A binder for this polyketide cyclase from Pseudomonadota must fit a chemically mixed site, where tryptophans and aliphatic side chains lie among acidic and basic groups. Covering the nonpolar surface releases water, but any polar group buried along with it needs a new partner. Every structure and binding outcome here is predicted by computation, not measured.

Target sequence: MFQALHQHLSGEFTLPLDIDSAYPLFTPSGETLWVPDWQPQYFHPANGHTSAGMVFSTGHGGETTLWTLADYDPASYRYCYVRVTPGSRLVQVAVSCQALDAANTRVCVSYTLTGLSEAGNVAIRDFATGYHAMLAEWRSLILAWRDSTGQP

Starting binder sequence: GNRSLAFLLVFHFFYYGLSPEGLVKELKKRVKESGSSSIKEVVKEVLKFFDEMVGNEELKERFLEAVKE

Co-folded model of the target and the binder:
Amino acid sequence: MFQALHQHLSGEFTLPLDIDSAYPLFTPSGETLWVPDWQPQYFHPANGHTSAGMVFSTGHGGETTLWTLADYDPASYRYCYVRVTPGSRLVQVAVSCQALDAANTRVCVSYTLTGLSEAGNVAIRDFATGYHAMLAEWRSLILAWRDSTGQP
Amino acid sequence: GNRSLAFLLVFHFFYYGLSPEGLVKELKKRVKESGSSSIKEVVKEVLKFFDEMVGNEELKERFLEAVKE
């Protein structure tokens, strides 16, 4: 009998950016600045402007993943994405930003993962082993982007 | 180069939550597209990143097995 794995992973890092500069980095268009080879296919809106309920896809490793921005709350500096890799796993990605001061932002990232198959359960376990290393790389990539633009 | 391509692959592996087989598929695709990288050298660099980032020897072994295909 198949039993879906269900896991919650969370972590945080700080960025030397004001909150209004940090927050947009976690939209699909914002990730173009720092996520290597980020190439979403936008379905709605077709131009990829960030909006609640937007739908896009990504494809890597022979998998197609469908995404929607299920919660978009700029007034509280939050996002919640839902992404599904059919037959494998469904993932909820929550990102929130909190000003530490005028020039520094805490970014909290949590993943809630549900397996849809035995292979999906394995992928979730593998993902969990590198979760914090992944978040460290998010910070590193964002800083590399900032340095490349000449921003202090 | 081989190191920068390996970083991309490992980052995608974690960011998208790929399987070892999916990582190898991406690796082979991108080495072919590069024209100047080799599978052997990129695999070496990926293993260095795995040693640095992941304490999961089972995952590393599954990746190496997938490379043989």
């Amino acid at each position: 009998m198949f039993q879906a794995l269900h896991q919650h992973l969370s972590g945080e890092f700080t960025l030397p950016l004001d909150i209004d500069s940090a927050y947009p980095l976690f939209t699909p268009s914002g990730e173009t600045l720092w996520v290597p080879d980020w190439q979403p296919q936008y379905f709605h809106p077709a131009n990829g402007h960030t909006s609640a309920g937007m739908v896009f896809s990504t494809g890597h490793g022979g998998e197609t993943t469908l995404w929607t921005l299920a919660d978009y709350d700029p007034a509280s500096y939050r996002y919640c994405y839902v992404r599904v890799t059919p037959g494998s796993r469904l993932v909820q990605v929550a990102v929130s930003c909190q000003a530490l001061d005028a020039a520094n932002t805490r970014v909290c990232v949590s993943y809630t993962l549900t397996g849809l198959s035995e292979a999906g359960n394995v992928a979730i376990r593998d993902f969990a082993t590198g979760y914090h290393a992944m978040l460290a790389e998010w910070r590193s990539l964002i800083l590399a982007w900032r340095d490349s633009t000449g921003q202090p | 180069g081989n190191r920068s391509l390996a970083f991309l692959l490992v980052f995608h592996f974690f960011y998208y939550g790929l399987s070892p087989e999916g990582l190898v598929k991406e690796l082979k695709k991108r080495v072919k597209e590069s024209g100047s990288s080799s599978i052997k050298e990129v695999v070496k660099e990926v293993l260095k990143f795995f040693d640095e980032m992941v304490g999961n020897e089972e995952l590393k072994e599954r990746f190496l097995e997938a490379v043989k295909e």

The binder is a 69-residue helical protein. Each candidate is made from, and compared with, the best design so far, called the reference. Substituted residues always belong to the binder, and the residues they contact belong to the target.

## Candidate 1: positions 26 and 62

Leucine goes in place of Glu26, which lies against His60 and hydrogen-bonds to the Gly61 backbone, and isoleucine in place of Arg62, which forms a salt bridge with Asp126. The variant is predicted to lose much of its affinity, and no reliable complex emerges. Neither hydrocarbon side chain can reproduce the polar bond it displaces, so either loss may be responsible.

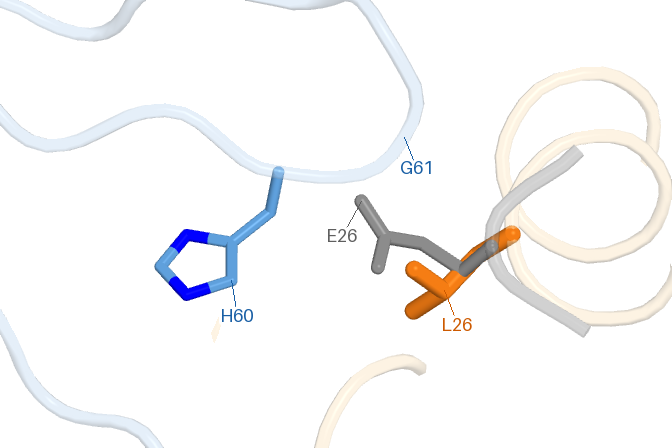
Leucine in place of Glu26 near His60 and Gly61, with the old side chain gray, the new one orange and target residues blue. In every panel, a dashed line is a polar contact in that particular model; some don't hold up in repeat predictions, and the text doesn't count them.

## Candidate 2: positions 14 and 16

Leucine in place of Phe14 alters a contact with Gly130 and Met134. Glutamine in place of Tyr16 removes a ring resting on Trp38, Thr58 and His60. By the model's reckoning, this is a far weaker binder, with no dependable placement on the target. Lost aromatic packing is a plausible cause, though the two effects cannot be separated.

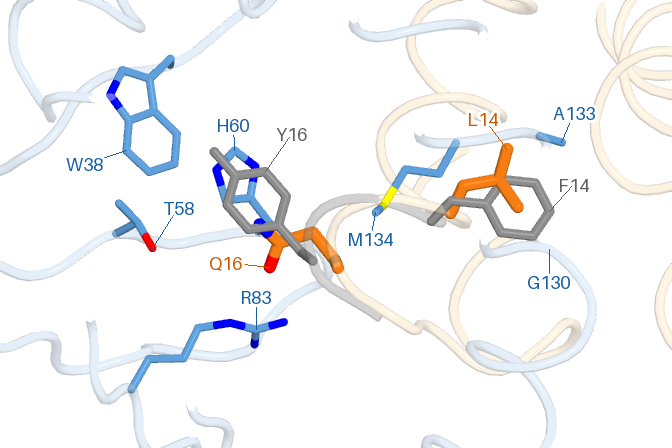
Glutamine in place of Tyr16 and leucine in place of Phe14, with Trp38, His60 and Met134.

## Candidate 3: position 15

Histidine goes in place of Tyr15, which hydrogen-bonds to Glu31 and packs against Trp38 and Trp138. In the prediction, the variant seems to bind less strongly. Histidine touches and hydrogen-bonds to Trp138 but loses Glu31 and Trp38, and the binder's Tyr16 and Glu26 each give up a contact. The shorter side chain probably cannot span this pocket.

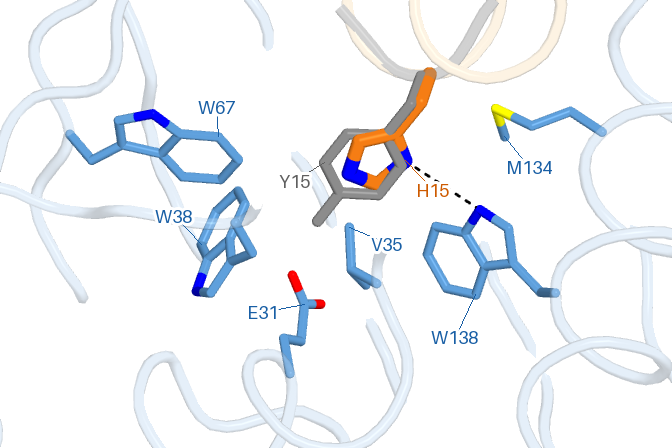
Histidine in place of Tyr15, among Glu31, Trp38 and Trp138.

## Candidate 4: positions 16 and 30

Glutamine in place of Tyr16, the ring on Trp38, Thr58 and His60, now accompanies lysine in place of Arg30, the salt-bridge partner of Asp37. Predicted binding drops sharply, leaving the complex uncertain. Lysine retains the positive charge, so suspicion falls on Gln16, which candidate 2 also carries.

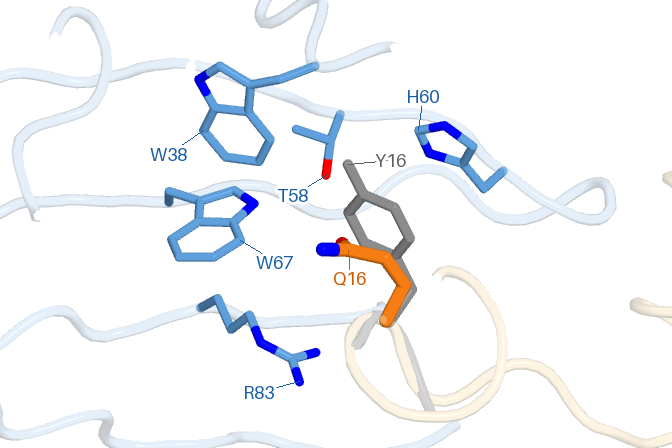
Glutamine in place of Tyr16 near Trp38, Thr58 and His60, with the variant laid onto the earlier design's pose.

## Candidate 5: positions 14 and 26

Tryptophan goes in place of Phe14, over Gly130 and Met134, and histidine in place of Glu26, beside His60 and Gly61. A large loss of affinity is expected, and no convincing arrangement is found. The indole may be too bulky, or histidine may not replace glutamate's hydrogen bond.

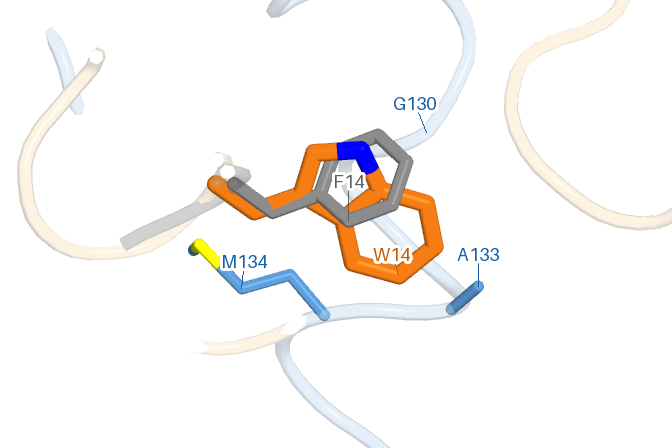
Tryptophan in place of Phe14, beside Gly130, Ala133 and Met134.

## Candidate 6: position 7

Histidine goes in place of Phe7, which lies on Glu137 and Leu141. The model rates the variant about as good a binder as the reference. A hydrogen bond to Glu137 replaces the packing, apparently an even trade. The starting design remains the reference.

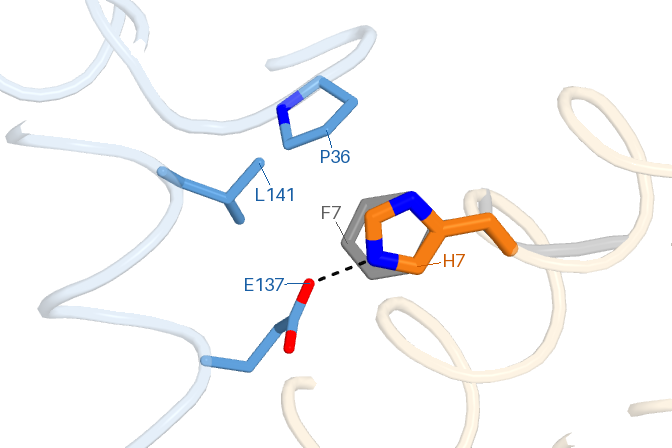
Histidine in place of Phe7, near Glu137 and Leu141.

## Candidate 7: positions 14 and 16

Glycine in place of Phe14 removes the side chain covering Gly130 and Met134. Phenylalanine in place of Tyr16 removes the hydroxyl from the ring on Trp38, Thr58 and His60. The modelled variant appears to bind more strongly and becomes the reference.

Phe16 keeps all of tyrosine's contacts, including a backbone hydrogen bond to Arg89, while Gly14 only grazes Phe127 and Met134. The binder's Met53 shifts from Ala133 to Glu137, and its Asn56 gains a hydrogen bond to Thr129. Shedding a hydroxyl that has no evident partner may ease burial of the ring, but neither substitution is tested alone.

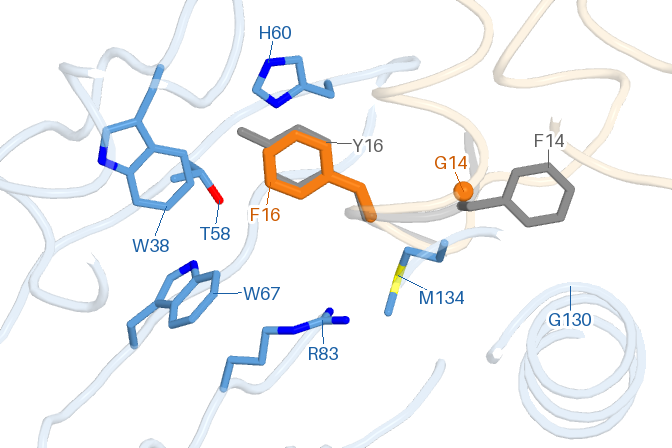
Phenylalanine in place of Tyr16 and glycine in place of Phe14, with Trp38, His60 and Met134.

## Candidate 8: position 11

Tyrosine goes in place of Phe11, which nestles among Pro36, Glu137, Trp138 and Leu141. Computed binding falls steeply, and the binder has no well-defined position. Since the only addition is a hydroxyl, this largely nonpolar pocket probably lacks the room or the hydrogen-bond partner for it.

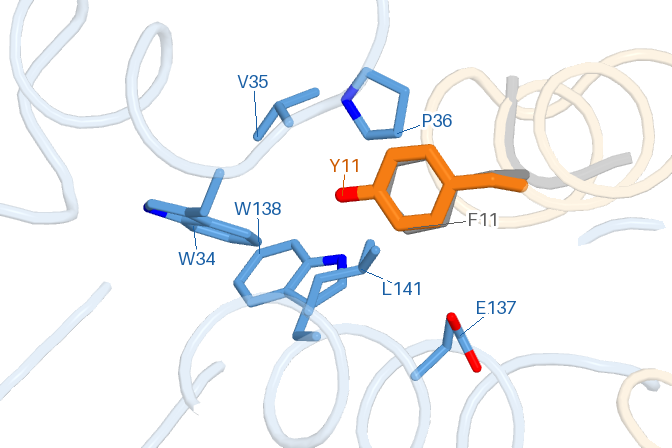
Tyrosine in place of Phe11, among Pro36, Glu137, Trp138 and Leu141.

## Candidate 9: positions 14 and 54

Phenylalanine goes in place of Gly14, which grazes Phe127 and Met134, and serine in place of Val54, which skims Thr129 and Gly130. The variant is predicted to gain affinity, and both substitutions are carried forward.

Phe14 again covers Gly130 and Met134, and Ser54 settles against Thr129. The binder's Met53 returns to Ala133, and its Asn56 trades the hydrogen bond to Thr129 for packing. Glycine leaves an open patch on the target's helix that a flat ring may usefully fill, although serine could share the credit.

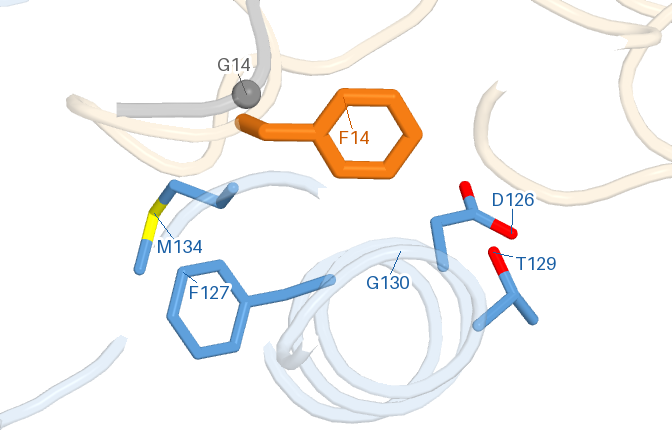
Phenylalanine in place of Gly14, near Phe127, Gly130 and Met134.

## Candidate 10: position 8

Arginine goes in place of Leu8, which rests on Pro36. The model judges this a weaker binder. Arg8 keeps Pro36 and adds a salt bridge to Asp37, while the binder's Glu26 loses packing with Gly61. The contacts do not readily explain the decline, though Asp37, already paired with the binder's Arg30, may have little to offer a second cation.

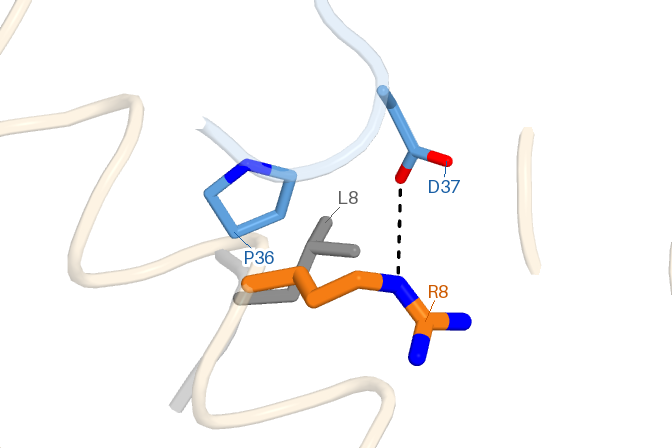
Arginine in place of Leu8, beside Pro36 and Asp37.

## Candidate 11: positions 7 and 11

Serine goes in place of Phe7, on Glu137 and Leu141, and tyrosine in place of Phe11, in the pocket between Pro36 and Trp138. Binding appears far weaker in the prediction, which yields no trustworthy complex. Tyr11 alone has this effect in candidate 8, so little can be learned about serine.

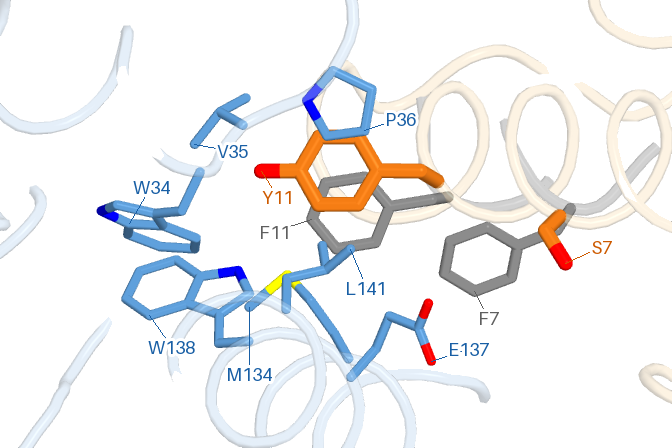
Tyrosine in place of Phe11 and serine in place of Phe7, with Pro36, Glu137, Trp138 and Leu141.

## Candidate 12: positions 8 and 22

Phenylalanine goes in place of both Leu8, on Pro36, and Gly22, which just reaches Gly61. Predicted binding goes far down, with no settled docking arrangement. Either ring could crowd the target's loops, particularly where glycine previously allowed a close approach.

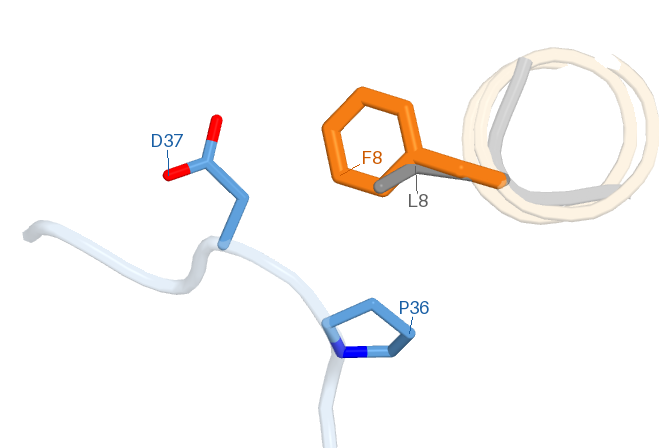
Phenylalanine in place of Leu8 near Pro36 and Asp37, with the variant laid onto the earlier design's pose.

## Candidate 13: positions 12 and 15

Alanine goes in place of His12, which hydrogen-bonds to the Pro36 backbone and touches His60. Histidine goes in place of Tyr15, which links Glu31, Val35, Trp38 and Trp138. The variant is expected to lose a great deal of affinity. Ala12 makes no lasting contact, and His15 retains only Trp138. The decline exceeds that for His15 alone, suggesting that His12 matters too, although the reference has changed in between.

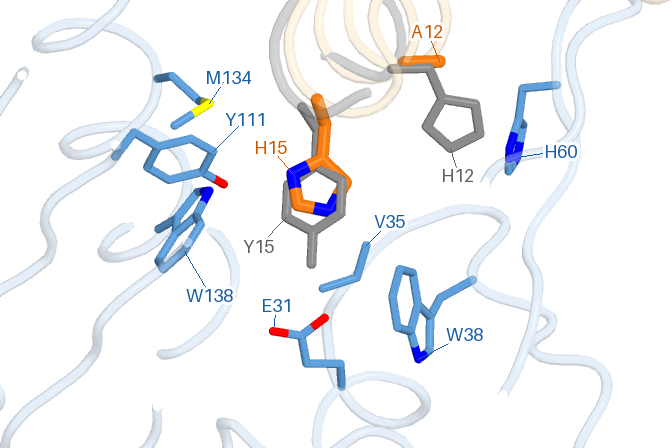
Histidine in place of Tyr15 and alanine in place of His12, with Glu31, Trp38, His60 and Trp138.

## Candidate 14: positions 16 and 54

Tyrosine goes in place of Phe16, on Trp38, Thr58 and His60, and glutamine in place of Ser54, on Thr129. By the model's estimate, this is a much weaker binder. Tyr16 preserves the ring's contacts, but both Gln54 and the binder's Asn56 disengage from Thr129. The restored hydroxyl, the longer side chain at 54, or both may be costly.

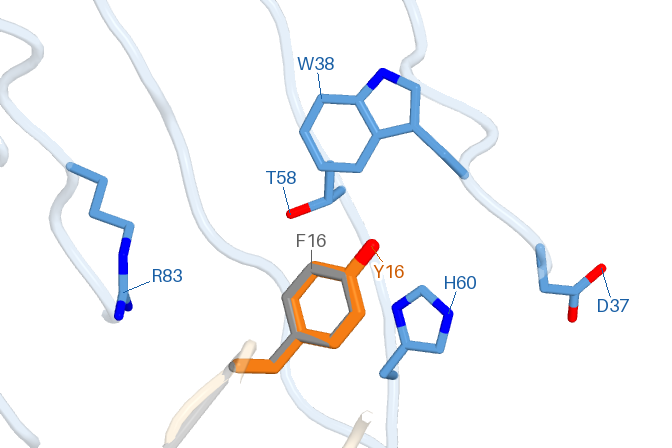
Tyrosine in place of Phe16, beside Trp38, Thr58 and His60.

## Candidate 15: positions 8 and 25

Methionine goes in place of Leu8, on Pro36, and glutamate in place of Lys25, on Gly62. The computed complex seems less tightly bound. Met8 still meets Pro36, but Glu25 only brushes Gly61 and Gly62, and the binder's Ser54 and Asn56 leave Thr129. Reversing a charge near an acid-rich site may contribute, as may methionine's flexibility.

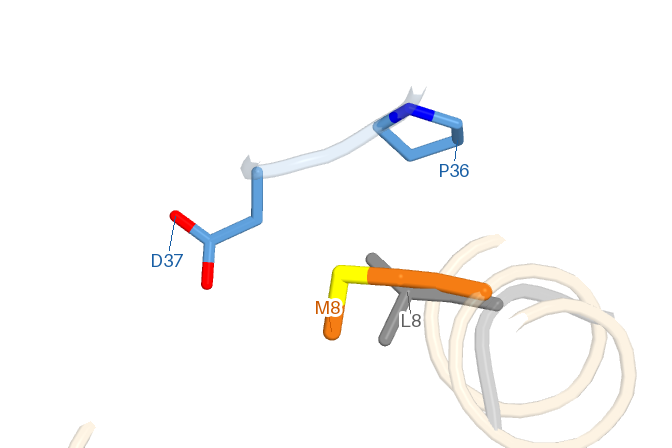
Methionine in place of Leu8, beside Pro36 and Asp37.

## Candidate 16: positions 17 and 54

Threonine goes in place of Gly17, a loop residue whose backbone hydrogen-bonds to Arg89, and histidine in place of Ser54, on Thr129. Modelled binding goes down. Thr17 adds hydrogen bonds to Arg83 and Arg89 and touches Phe127, while His54 stays on Thr129. However, the binder's Leu18 and Glu26 lose packing with Gly61, and its Asn56 leaves Thr129. Added bulk at either position may unsettle the surrounding fit.

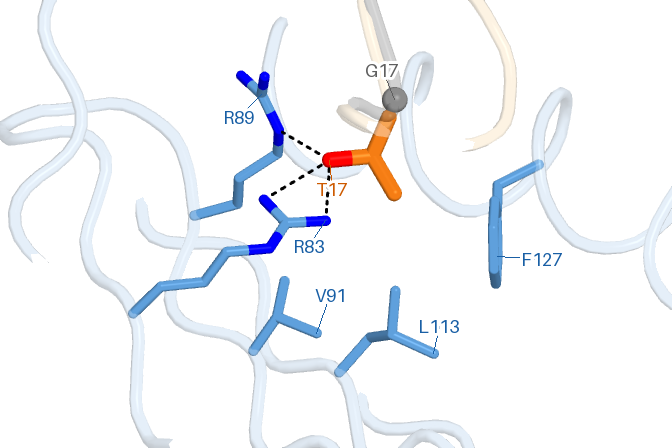
Threonine in place of Gly17, near Arg83, Arg89 and Phe127.

## Candidate 17: positions 7 and 59

Tyrosine goes in place of Phe7, on Glu137 and Leu141, and phenylalanine in place of Leu59, on Asp126. A large fall in affinity is predicted. Both rings keep these contacts, and Tyr7 adds a hydrogen bond to Glu137. Elsewhere, the binder's Phe16 loses Thr58, its Ser54 loses Thr129, and its Glu26 approaches the like-charged Asp37. The larger side chains may shift the whole binder unfavorably.

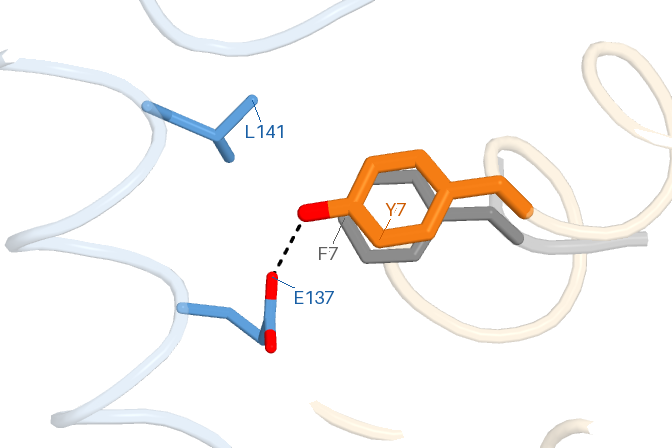
Tyrosine in place of Phe7, beside Glu137 and Leu141.

## Candidate 18: position 53

Phenylalanine goes in place of Met53, which touches Ala133. By the model's reckoning, the variant is a stronger binder, and it becomes the reference. Phe53 covers Ala133, Met134 and Glu137 together, whereas methionine alternates between Ala133 and Glu137 across earlier candidates. A broad, rigid ring probably fits this helical surface more completely.

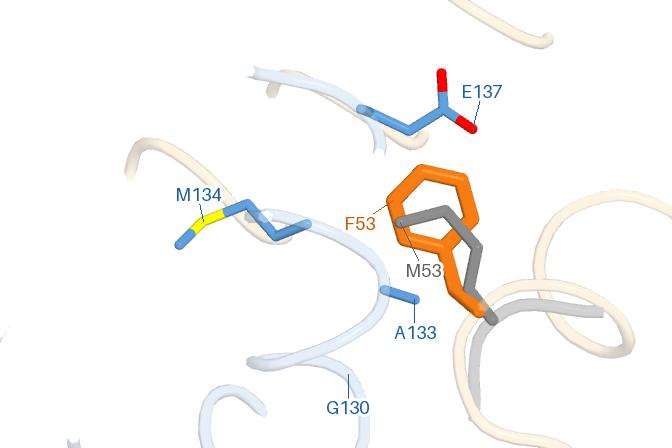
Phenylalanine in place of Met53, against Ala133, Met134 and Glu137.

## The resulting design

Candidate 18 is the best overall, with a confidently modelled interface and far stronger predicted binding than the start. It carries phenylalanine in place of both Tyr16 and Met53, and serine in place of Val54.

Final binder sequence: GNRSLAFLLVFHFFYFGLSPEGLVKELKKRVKESGSSSIKEVVKEVLKFFDEFSGNEELKERFLEAVKE

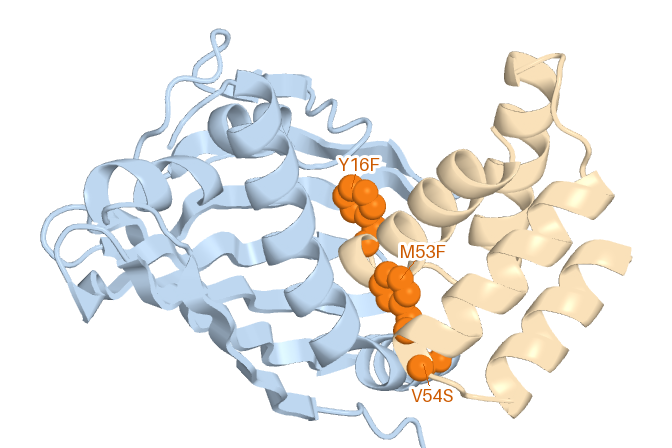
The whole final complex, with the target pale blue, the binder pale orange and side chains that differ from the start as orange spheres.

## What the target asks of a binder

The predictions favor an aromatic core on the binder's first helix, with hydroxyls only where they find a partner. Position 11 needs phenylalanine for the pocket around the target's Pro36 and Trp138, and position 15 needs tyrosine to reach Glu31 while packing on the tryptophans. Phenylalanine also suits position 53 and, on evidence from paired substitutions, positions 14 and 16. Position 7 accepts either phenylalanine or histidine.

Around this core, the favored design keeps leucine at 8 and 59, small residues at 17, 22 and 54, and four polar links from binder to target: His12 to the Pro36 backbone, Glu26 to the Gly61 backbone, Arg30 to Asp37, and Arg62 to Asp126. Of these positions, only 8 is tested alone.

The predictions argue against tyrosine at 11, histidine at 15, arginine at 8 and probably glutamine at 16. An extra hydrogen bond or salt bridge does not by itself improve predicted binding, and it must be weighed against the packing lost around it.